Scientist: Which surface does this minibinder cover? The target is a nuclear transport factor 2 family protein from an Actinomycetes bacterium.

Target sequence: MEPSEVVVQLWSRIQARDWVGVGELLADDFVLEWPHDLVRIRGRADFVDFNRSYPEGWSIEVLRIVAEGSTVVSEVRVPHPTVGPYYALSFFEVDEGRITFTREYWVVEAYEEPAAERARWFEPM

Starting binder: MTREELQELIERLEALLAYPYDDPRFREGFLAIVERLDEVMRTERQFRHAKDGAVVKRLLRRAREGIADQKDHDALAFYLELVRNAA

Structure prediction before any mutation:
């Protein structure tokens, strides 16, 4: 399976809540890093358990996937009726059809009116 | 945080969320509970998640301004579930 296809399958299986299938795409010693939070998850079991335990209501919208060799980058939007939407930007390393490492950033979708002295440069999307 | 502290947080959230958002008793407790959640989200590794931290900071800003609506109440219910699931 090509690296980009592994990442497409990852998001599809997460959306389906196929947690066994998610685990099958990860290396035993998989590591997720969230640099913006200065934390990491070590091991595929803990990664799966964290995602499975997150309160329901979210969904995955894959916006973009870009691959170069064994490195894959994805941009996804994660709607939730109560606390979202979010965006996740994820940098994956894939080895022999399994993800060995992910570096990932989360951003809350929110609009705030720009300060008056900056308003001339911005318009809402 | 100790197991007792976590259980206390859960009980405080449950008690507060038993009132509708426009009840004075909800409004009186809203700031204090959001301050506690903000502290927990910043300091406890098991609850540390950038997207949750950002949402809680927005709730804190609203609570400090005296604002509490149904969406704020729903967000607190989400965090009760999140804390329960991590317990």
């Amino acid at each position: 399976m090509e690296p980009s296809e592994v990442v497409v399958q990852l998001w599809s299986r997460i959306q389906a809540r196929d947690w066994v299938g998610v685990g099958e795409l990860l290396a035993d010693d998989f590591v997720l890093e969230w640099p913006h939070d200065l934390v990491r998850i070590r091991g595929r079991a803990d990664f799966v358990d964290f995602n499975r335990s997150y309160p329901e209501g979210w969904s995955i919208e894959v916006l973009r996937i870009v691959a170069e060799g064994s490195t894959v980058v994805s941009e996804v939007r994660v709607p939730h009726p109560t606390v979202g939407p979010y965006y996740a930007l994820s940098f994956f390393e894939v080895d022999e059809g399994r993800i060995t490492f992910t570096r990932e950033y989360w951003v809350v979708e929110a609009y705030e009116e720009p300060a008056a002295e900056r308003a001339r440069w911005f318009e809402p999307m | 945080m100790t197991r007792e502290e976590l259980q206390e947080l859960i009980e405080r959230l449950e008690a507060l969320l038993a009132y509708p958002y426009d009840d004075p008793r909800f409004r009186e407790g809203f700031l204090a509970i959001v301050e506690r959640l903000d502290e927990v989200m910043r300091t406890e590794r098991q609850f540390r998640h950038a997207k949750d931290g950002a949402v809680v900071k927005r709730l804190l800003r609203r609570a400090r301004e005296g604002i509490a609506d149904q969406k704020d109440h729903d967000a607190l219910a989400f965090y009760l579930e999140l804390v329960r699931n991590a317990a």

Colleague: A patch of strands, loops and short helical stretches, rich in aromatics such as W34, F50, Y54, Y86 and W106, with acidic D37 and E112 alongside. The binder meets it with helices 3 and 4 and the loop before helix 3. All structures and binding effects here are computed, not observed. Each mutant is compared with the parent, the best design up to that point.

Scientist: What do K51->R and R58->K do to the binder?

Colleague: They are predicted to impair binding. In helix 3, K51 lies against target Y54, Y86 and W106, while R58 only grazes the target. Both substitutions preserve charge, yet the mutant cannot be placed reliably, so side-chain shape may matter.

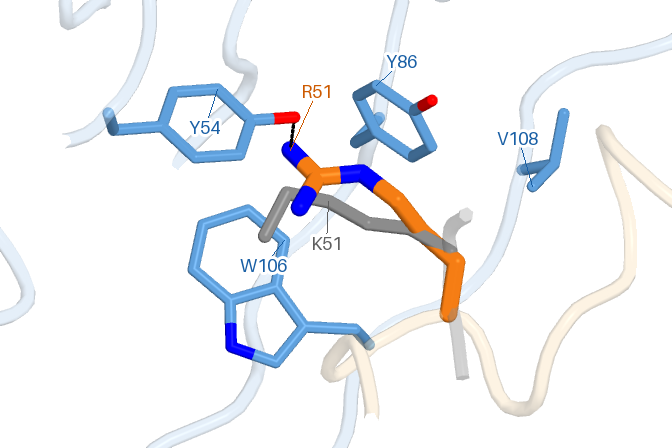
K51->R beside target Y54, Y86, W106 and V108, with the old side chain gray, the new one orange and target residues blue. Here and below, any dashes link polar atoms that lie close in one sampled model; some don't hold up in repeat predictions, and the text doesn't count them.

Scientist: And R45->I with A50->S?

Colleague: Predicted affinity increases, making this the parent. In the loop, I45 settles against target V39, where arginine had no stable contact. S50, in helix 3, gives up alanine's contact with target H36 but adds a side-chain hydrogen bond to target D37 beside the backbone one. Either substitution could contribute.

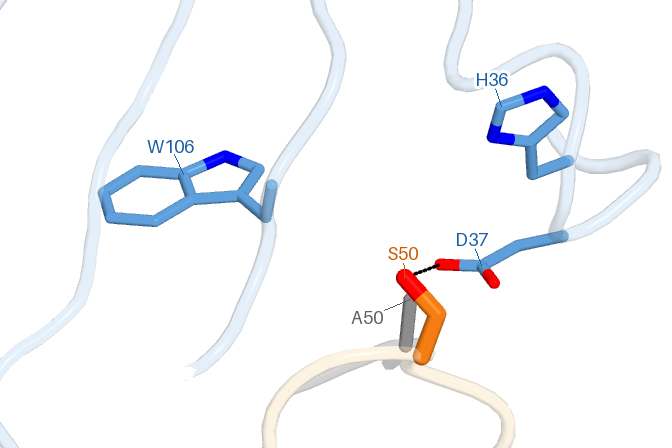
A50->S near target H36, D37 and W106.

Scientist: How about R48->Y, S50->A, K51->E and F78->L?

Colleague: A large predicted loss, with no dependable binding arrangement. The mutant removes the serine hydroxyl, reverses the charge at 51 and shrinks F78, which sits in helix 4 against target Y54, P55, H80 and V83. No single cause stands out.

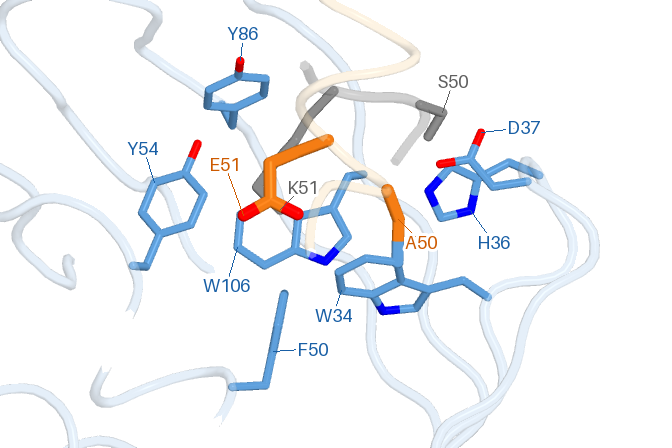
K51->E and S50->A with target residues including D37, Y54, Y86 and W106.

Scientist: What of K51->H, F78->Y, Y79->M and N85->D?

Colleague: That set is expected to hurt badly, and its placement is uncertain. Besides altering K51 and F78, it removes the ring touching target V83 and the amide that hydrogen bonds to the backbone of target S53. Aspartate cannot normally donate such a bond.

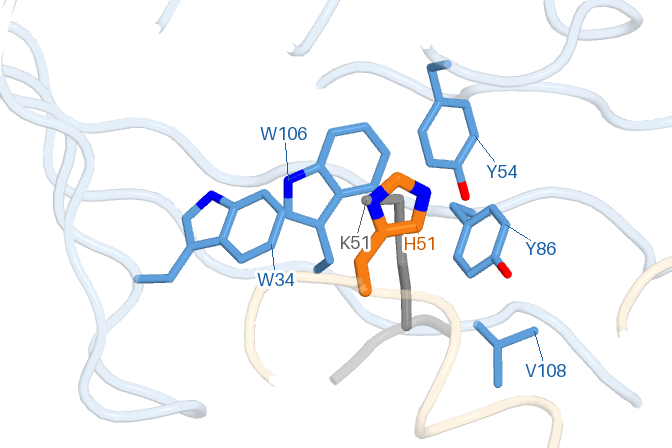
K51->H among target W34, Y54, Y86, W106 and V108.

Scientist: R48->E by itself?

Colleague: Predicted affinity decreases. This loop arginine only brushes target D37, L38 and V39, but with glutamate the I45 contact and the S50 side-chain bond disappear too. A negative charge near target D37 may push the loop away.

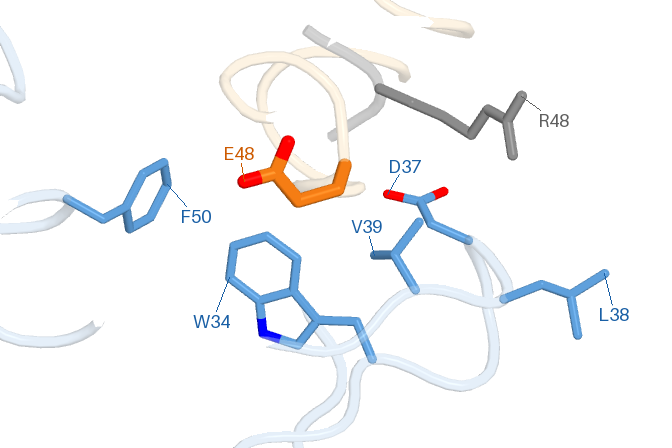
R48->E near target W34, D37, L38, V39 and F50.

Scientist: And I45->A?

Colleague: It is expected to reduce affinity. Alanine no longer reaches target V39, which suggests that isoleucine's hydrophobic contact is useful in its own right.

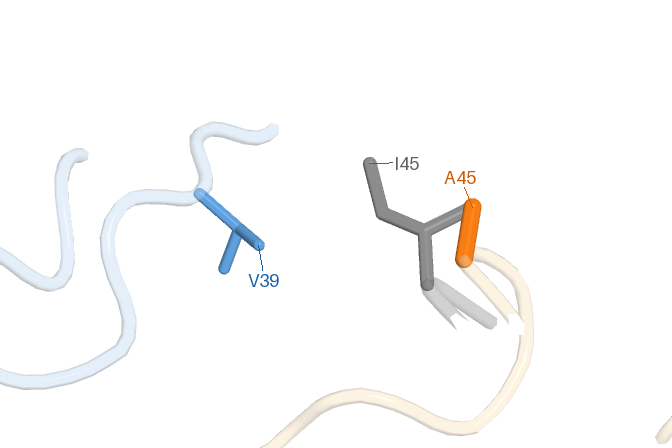
I45->A opposite target V39.

Scientist: Suppose we take H49->N, S50->V, K51->S and E81->N.

Colleague: Predicted affinity decreases sharply, and no convincing complex emerges. In the parent, the loop's H49 rests on target W34 and F50, and E81 on target P55. Shrinking three side chains while removing the hydroxyl at 50 probably strips away too much.

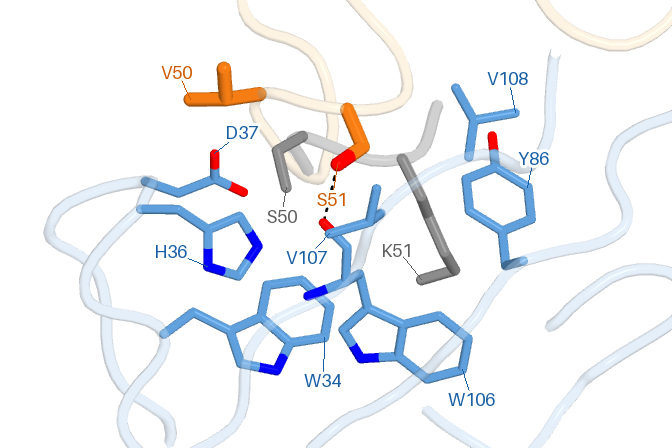
K51->S and S50->V with target residues including D37, Y86 and W106.

Scientist: What does E65->R do?

Colleague: It is predicted to improve binding and is carried forward. Neither residue at this helix 3 position holds a target contact, although binder R58 now leans on target Y111. The effect may be indirect, perhaps through charge attraction to an acidic target.

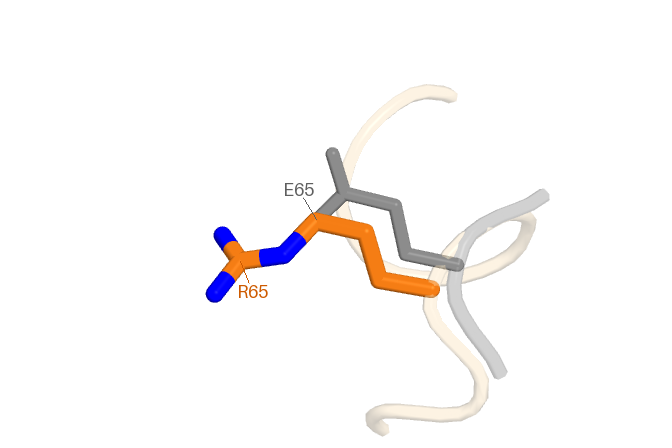
E65->R, with no target residue close enough to draw.

Scientist: R48->H together with K51->L?

Colleague: The pair is expected to reduce affinity greatly. H48 loses arginine's contact with target D37. L51 keeps target Y86 and W106 but trades Y54 for V107 and V108, and binder R58 leaves target Y111. Hydrophobic contact at 51 apparently cannot make up for replacing both long, positive side chains.

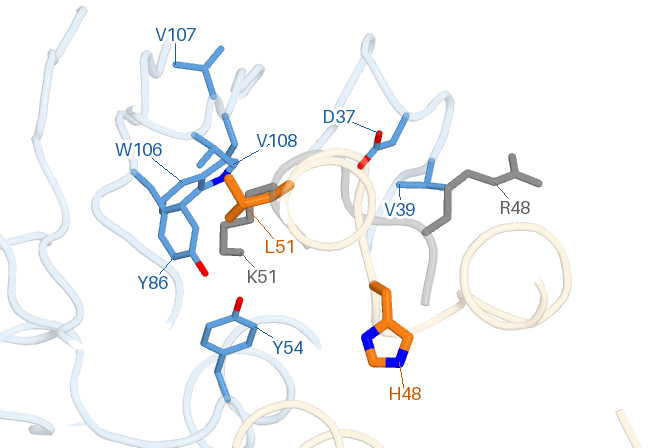
K51->L and R48->H with target residues including D37, Y54, Y86 and W106.

Scientist: And D74->L?

Colleague: A large predicted loss, without a trustworthy placement. D74, in helix 4, touches only target T82. A small polar residue may suit that spot, but one contact hardly explains so large an effect.

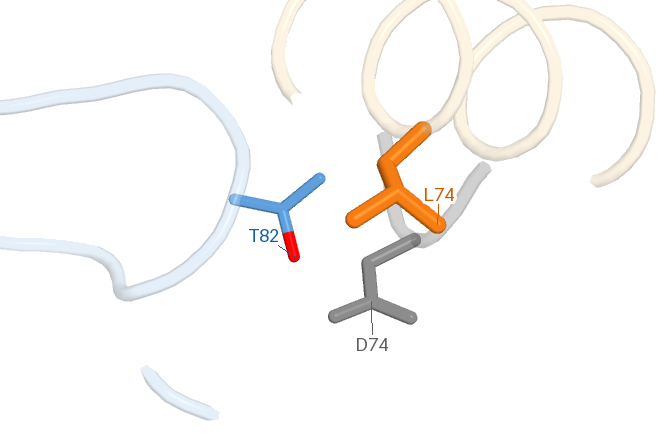
D74->L beside target T82.

Scientist: How do I45->L, K51->E, A54->L and R61->K fare?

Colleague: They are predicted to impair binding severely, leaving the complex ill defined. Binder A54 sits against target V108, where leucine may be too bulky, and R61 forms a salt bridge with target E112. With 45 reshaped and the charge at 51 reversed too, the causes are inseparable.

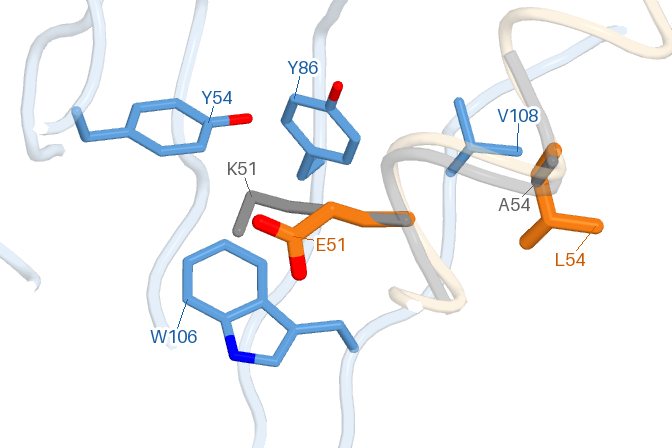
K51->E and A54->L near target Y54, Y86, W106 and V108.

Scientist: R58->L with Y79->Q?

Colleague: That is expected to hurt considerably. The parent's R58 covers target Y111, and Y79 touches target V83. Losing the cation beside one and the ring beside the other might explain why the mutant has no reliable position.

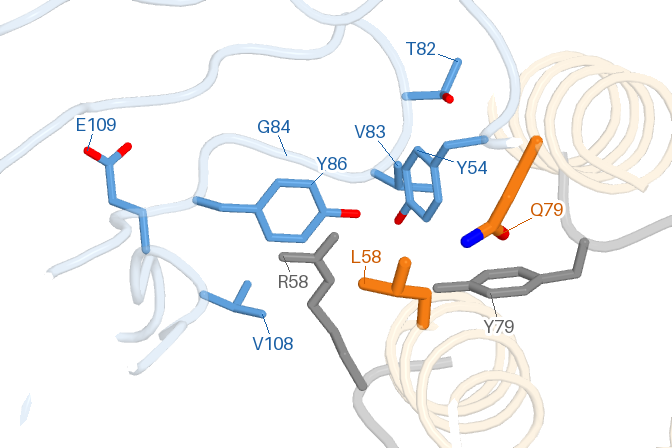
R58->L and Y79->Q overlaid on the parent's pose, near target residues including V83, V108 and E109.

Scientist: What about R58->N and L82->M?

Colleague: Predicted affinity decreases steeply, again with uncertain placement. Asparagine is probably too short to reach target Y111, while methionine is more flexible than the helix 4 leucine resting on target Y54 and P55. Either could be responsible.

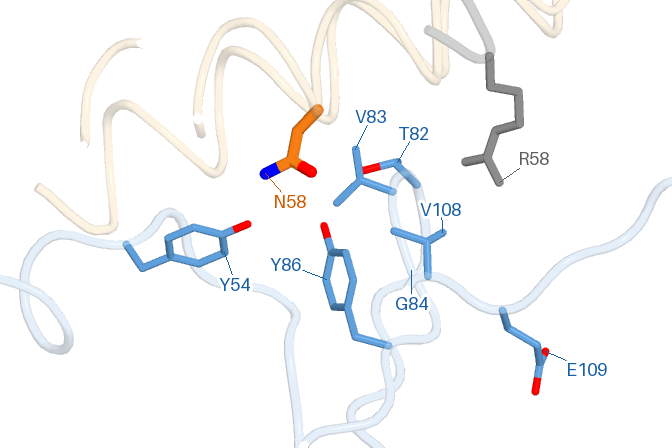
R58->N overlaid on the parent's pose, near target residues including V108 and E109.

Scientist: M41->F alone?

Colleague: Predicted affinity is essentially unchanged, so the parent stays. Neither side chain at this helix 2 position engages the target. Binder R48 gains a hydrogen bond to the backbone of target D37, without apparent benefit.

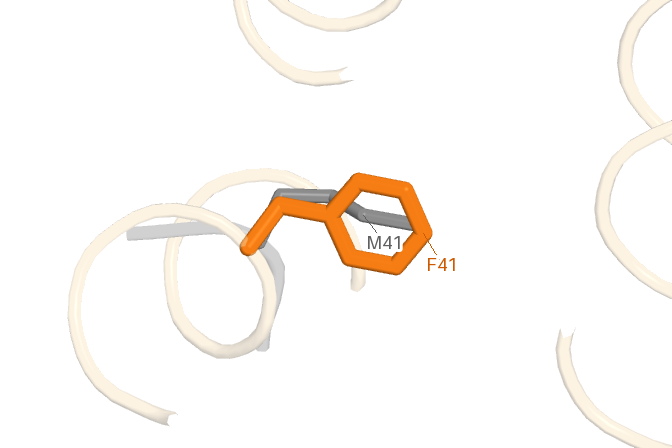
M41->F, with no target residue close enough to draw.

Scientist: And S50->T, D52->E, A75->I and L82->F?

Colleague: The predicted effect is about neutral, and they are not kept. T50 preserves both bonds to target D37, E52 bonds to target Y86 as well as Y54, and F82 covers the same residues as leucine. Position 75 remains peripheral. Lost contacts with target V108 and T82 may offset the gains.

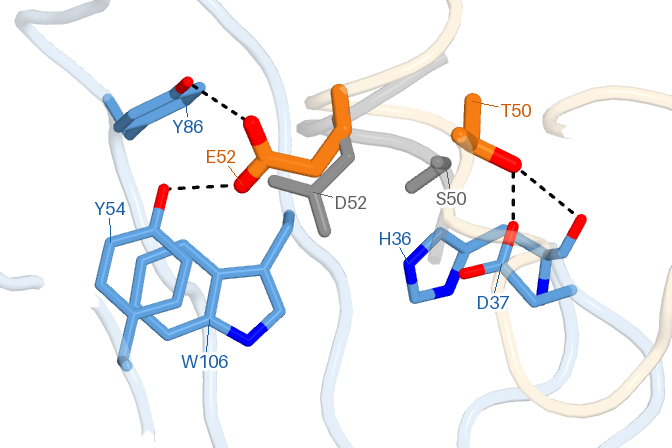
S50->T and D52->E with target H36, D37, Y54, Y86 and W106.

Scientist: What happens with M41->F, H49->M, Y79->W and V83->F in the binder?

Colleague: A predicted gain, and all four pass into the parent. M49 keeps target W34 and F50 and exchanges W106 for Y54, which binder K51 stops touching. Flexible, nonpolar methionine plausibly suits these rings. W79 still meets target V83, while binder F41 and F83 make no lasting target contact. M41->F was neutral alone, but the credit cannot be divided further.

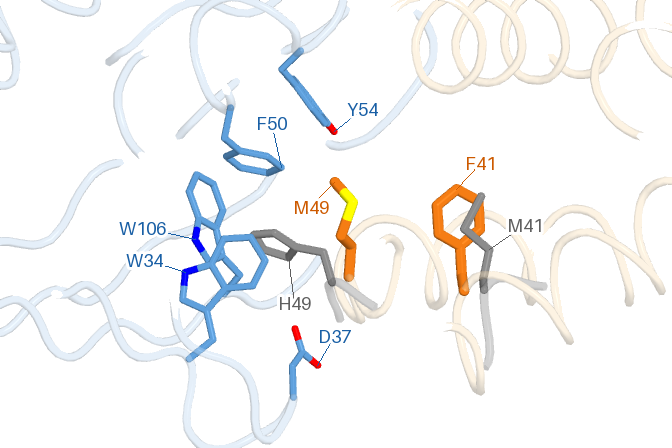
H49->M and M41->F with target W34, D37, F50, Y54 and W106.

Scientist: K51->D, V55->N, R62->H and F78->K?

Colleague: These are expected to hurt greatly, and no credible complex forms. R62 has no stable target contact, but V55 nestles against target V83 and Y86. Polar replacements there and at 78 probably spoil the hydrophobic core of the interface, and 51 turns acidic too.

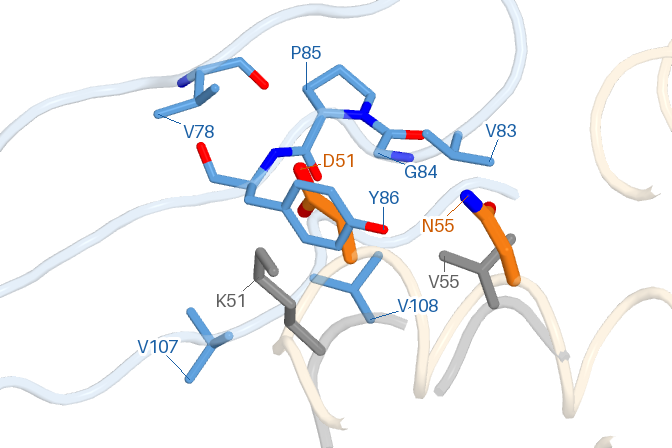
K51->D and V55->N overlaid on the parent's pose, near target residues including V83, Y86 and V108.

Scientist: And E8->R with S50->A?

Colleague: Predicted affinity decreases substantially. Position 8, in helix 1, makes no target contact either way. A50 touches target H36 and keeps the backbone bond to target D37 but loses the side-chain bond, while binder R48 loses its own bond there and M49 leaves target Y54. The missing hydroxyl is the likelier cause, though it is not isolated.

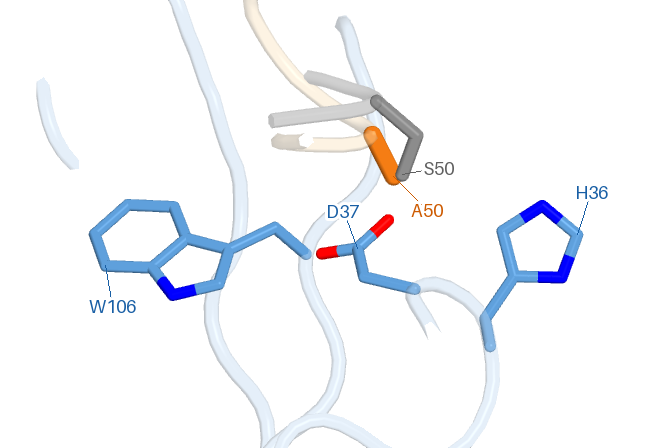
S50->A near target H36, D37 and W106.

Scientist: Which design comes out best?

Colleague: The one carrying M41->F, R45->I, H49->M, A50->S, E65->R, Y79->W and V83->F. It is predicted to bind far better than the start, with a confidently modelled interface.

Its sequence: MTREELQELIERLEALLAYPYDDPRFREGFLAIVERLDEVFRTEIQFRMSKDGAVVKRLLRRARRGIADQKDHDALAFWLELFRNAA

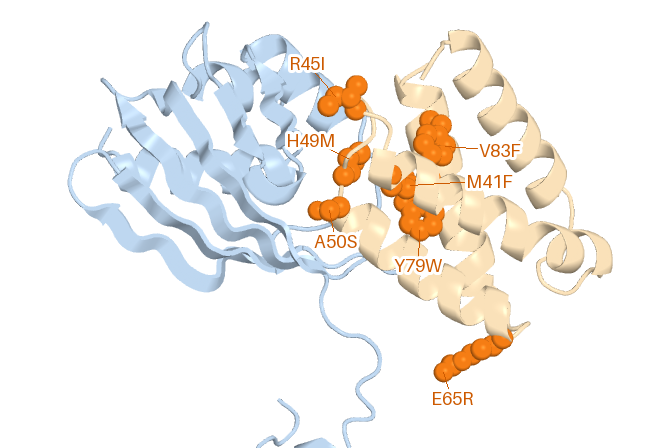
The final complex, with the target pale blue, the binder pale orange and side chains that differ from the start as orange spheres.

Scientist: So what does this target want from a binder?

Colleague: The predictions favor hydrophobic side chains on its nonpolar patches: I45 on target V39, M49 among target W34, F50 and Y54, V55 and W79 by target V83, and F78 and L82 over target Y54 and P55. Around target D37 they favor arginine at binder 48 and a small hydroxyl-bearing residue at 50. Binder D52 and N85 supply hydrogen bonds to target Y54 and S53.

They also favor keeping K51 against target Y86 and W106, R58 by target Y111, and a small residue at 54. Every mutant altering 51 or 58 brings a predicted loss, though always alongside other substitutions. The clearest things to avoid, each seen alone, are glutamate at 48, alanine at 45 and leucine in place of D74.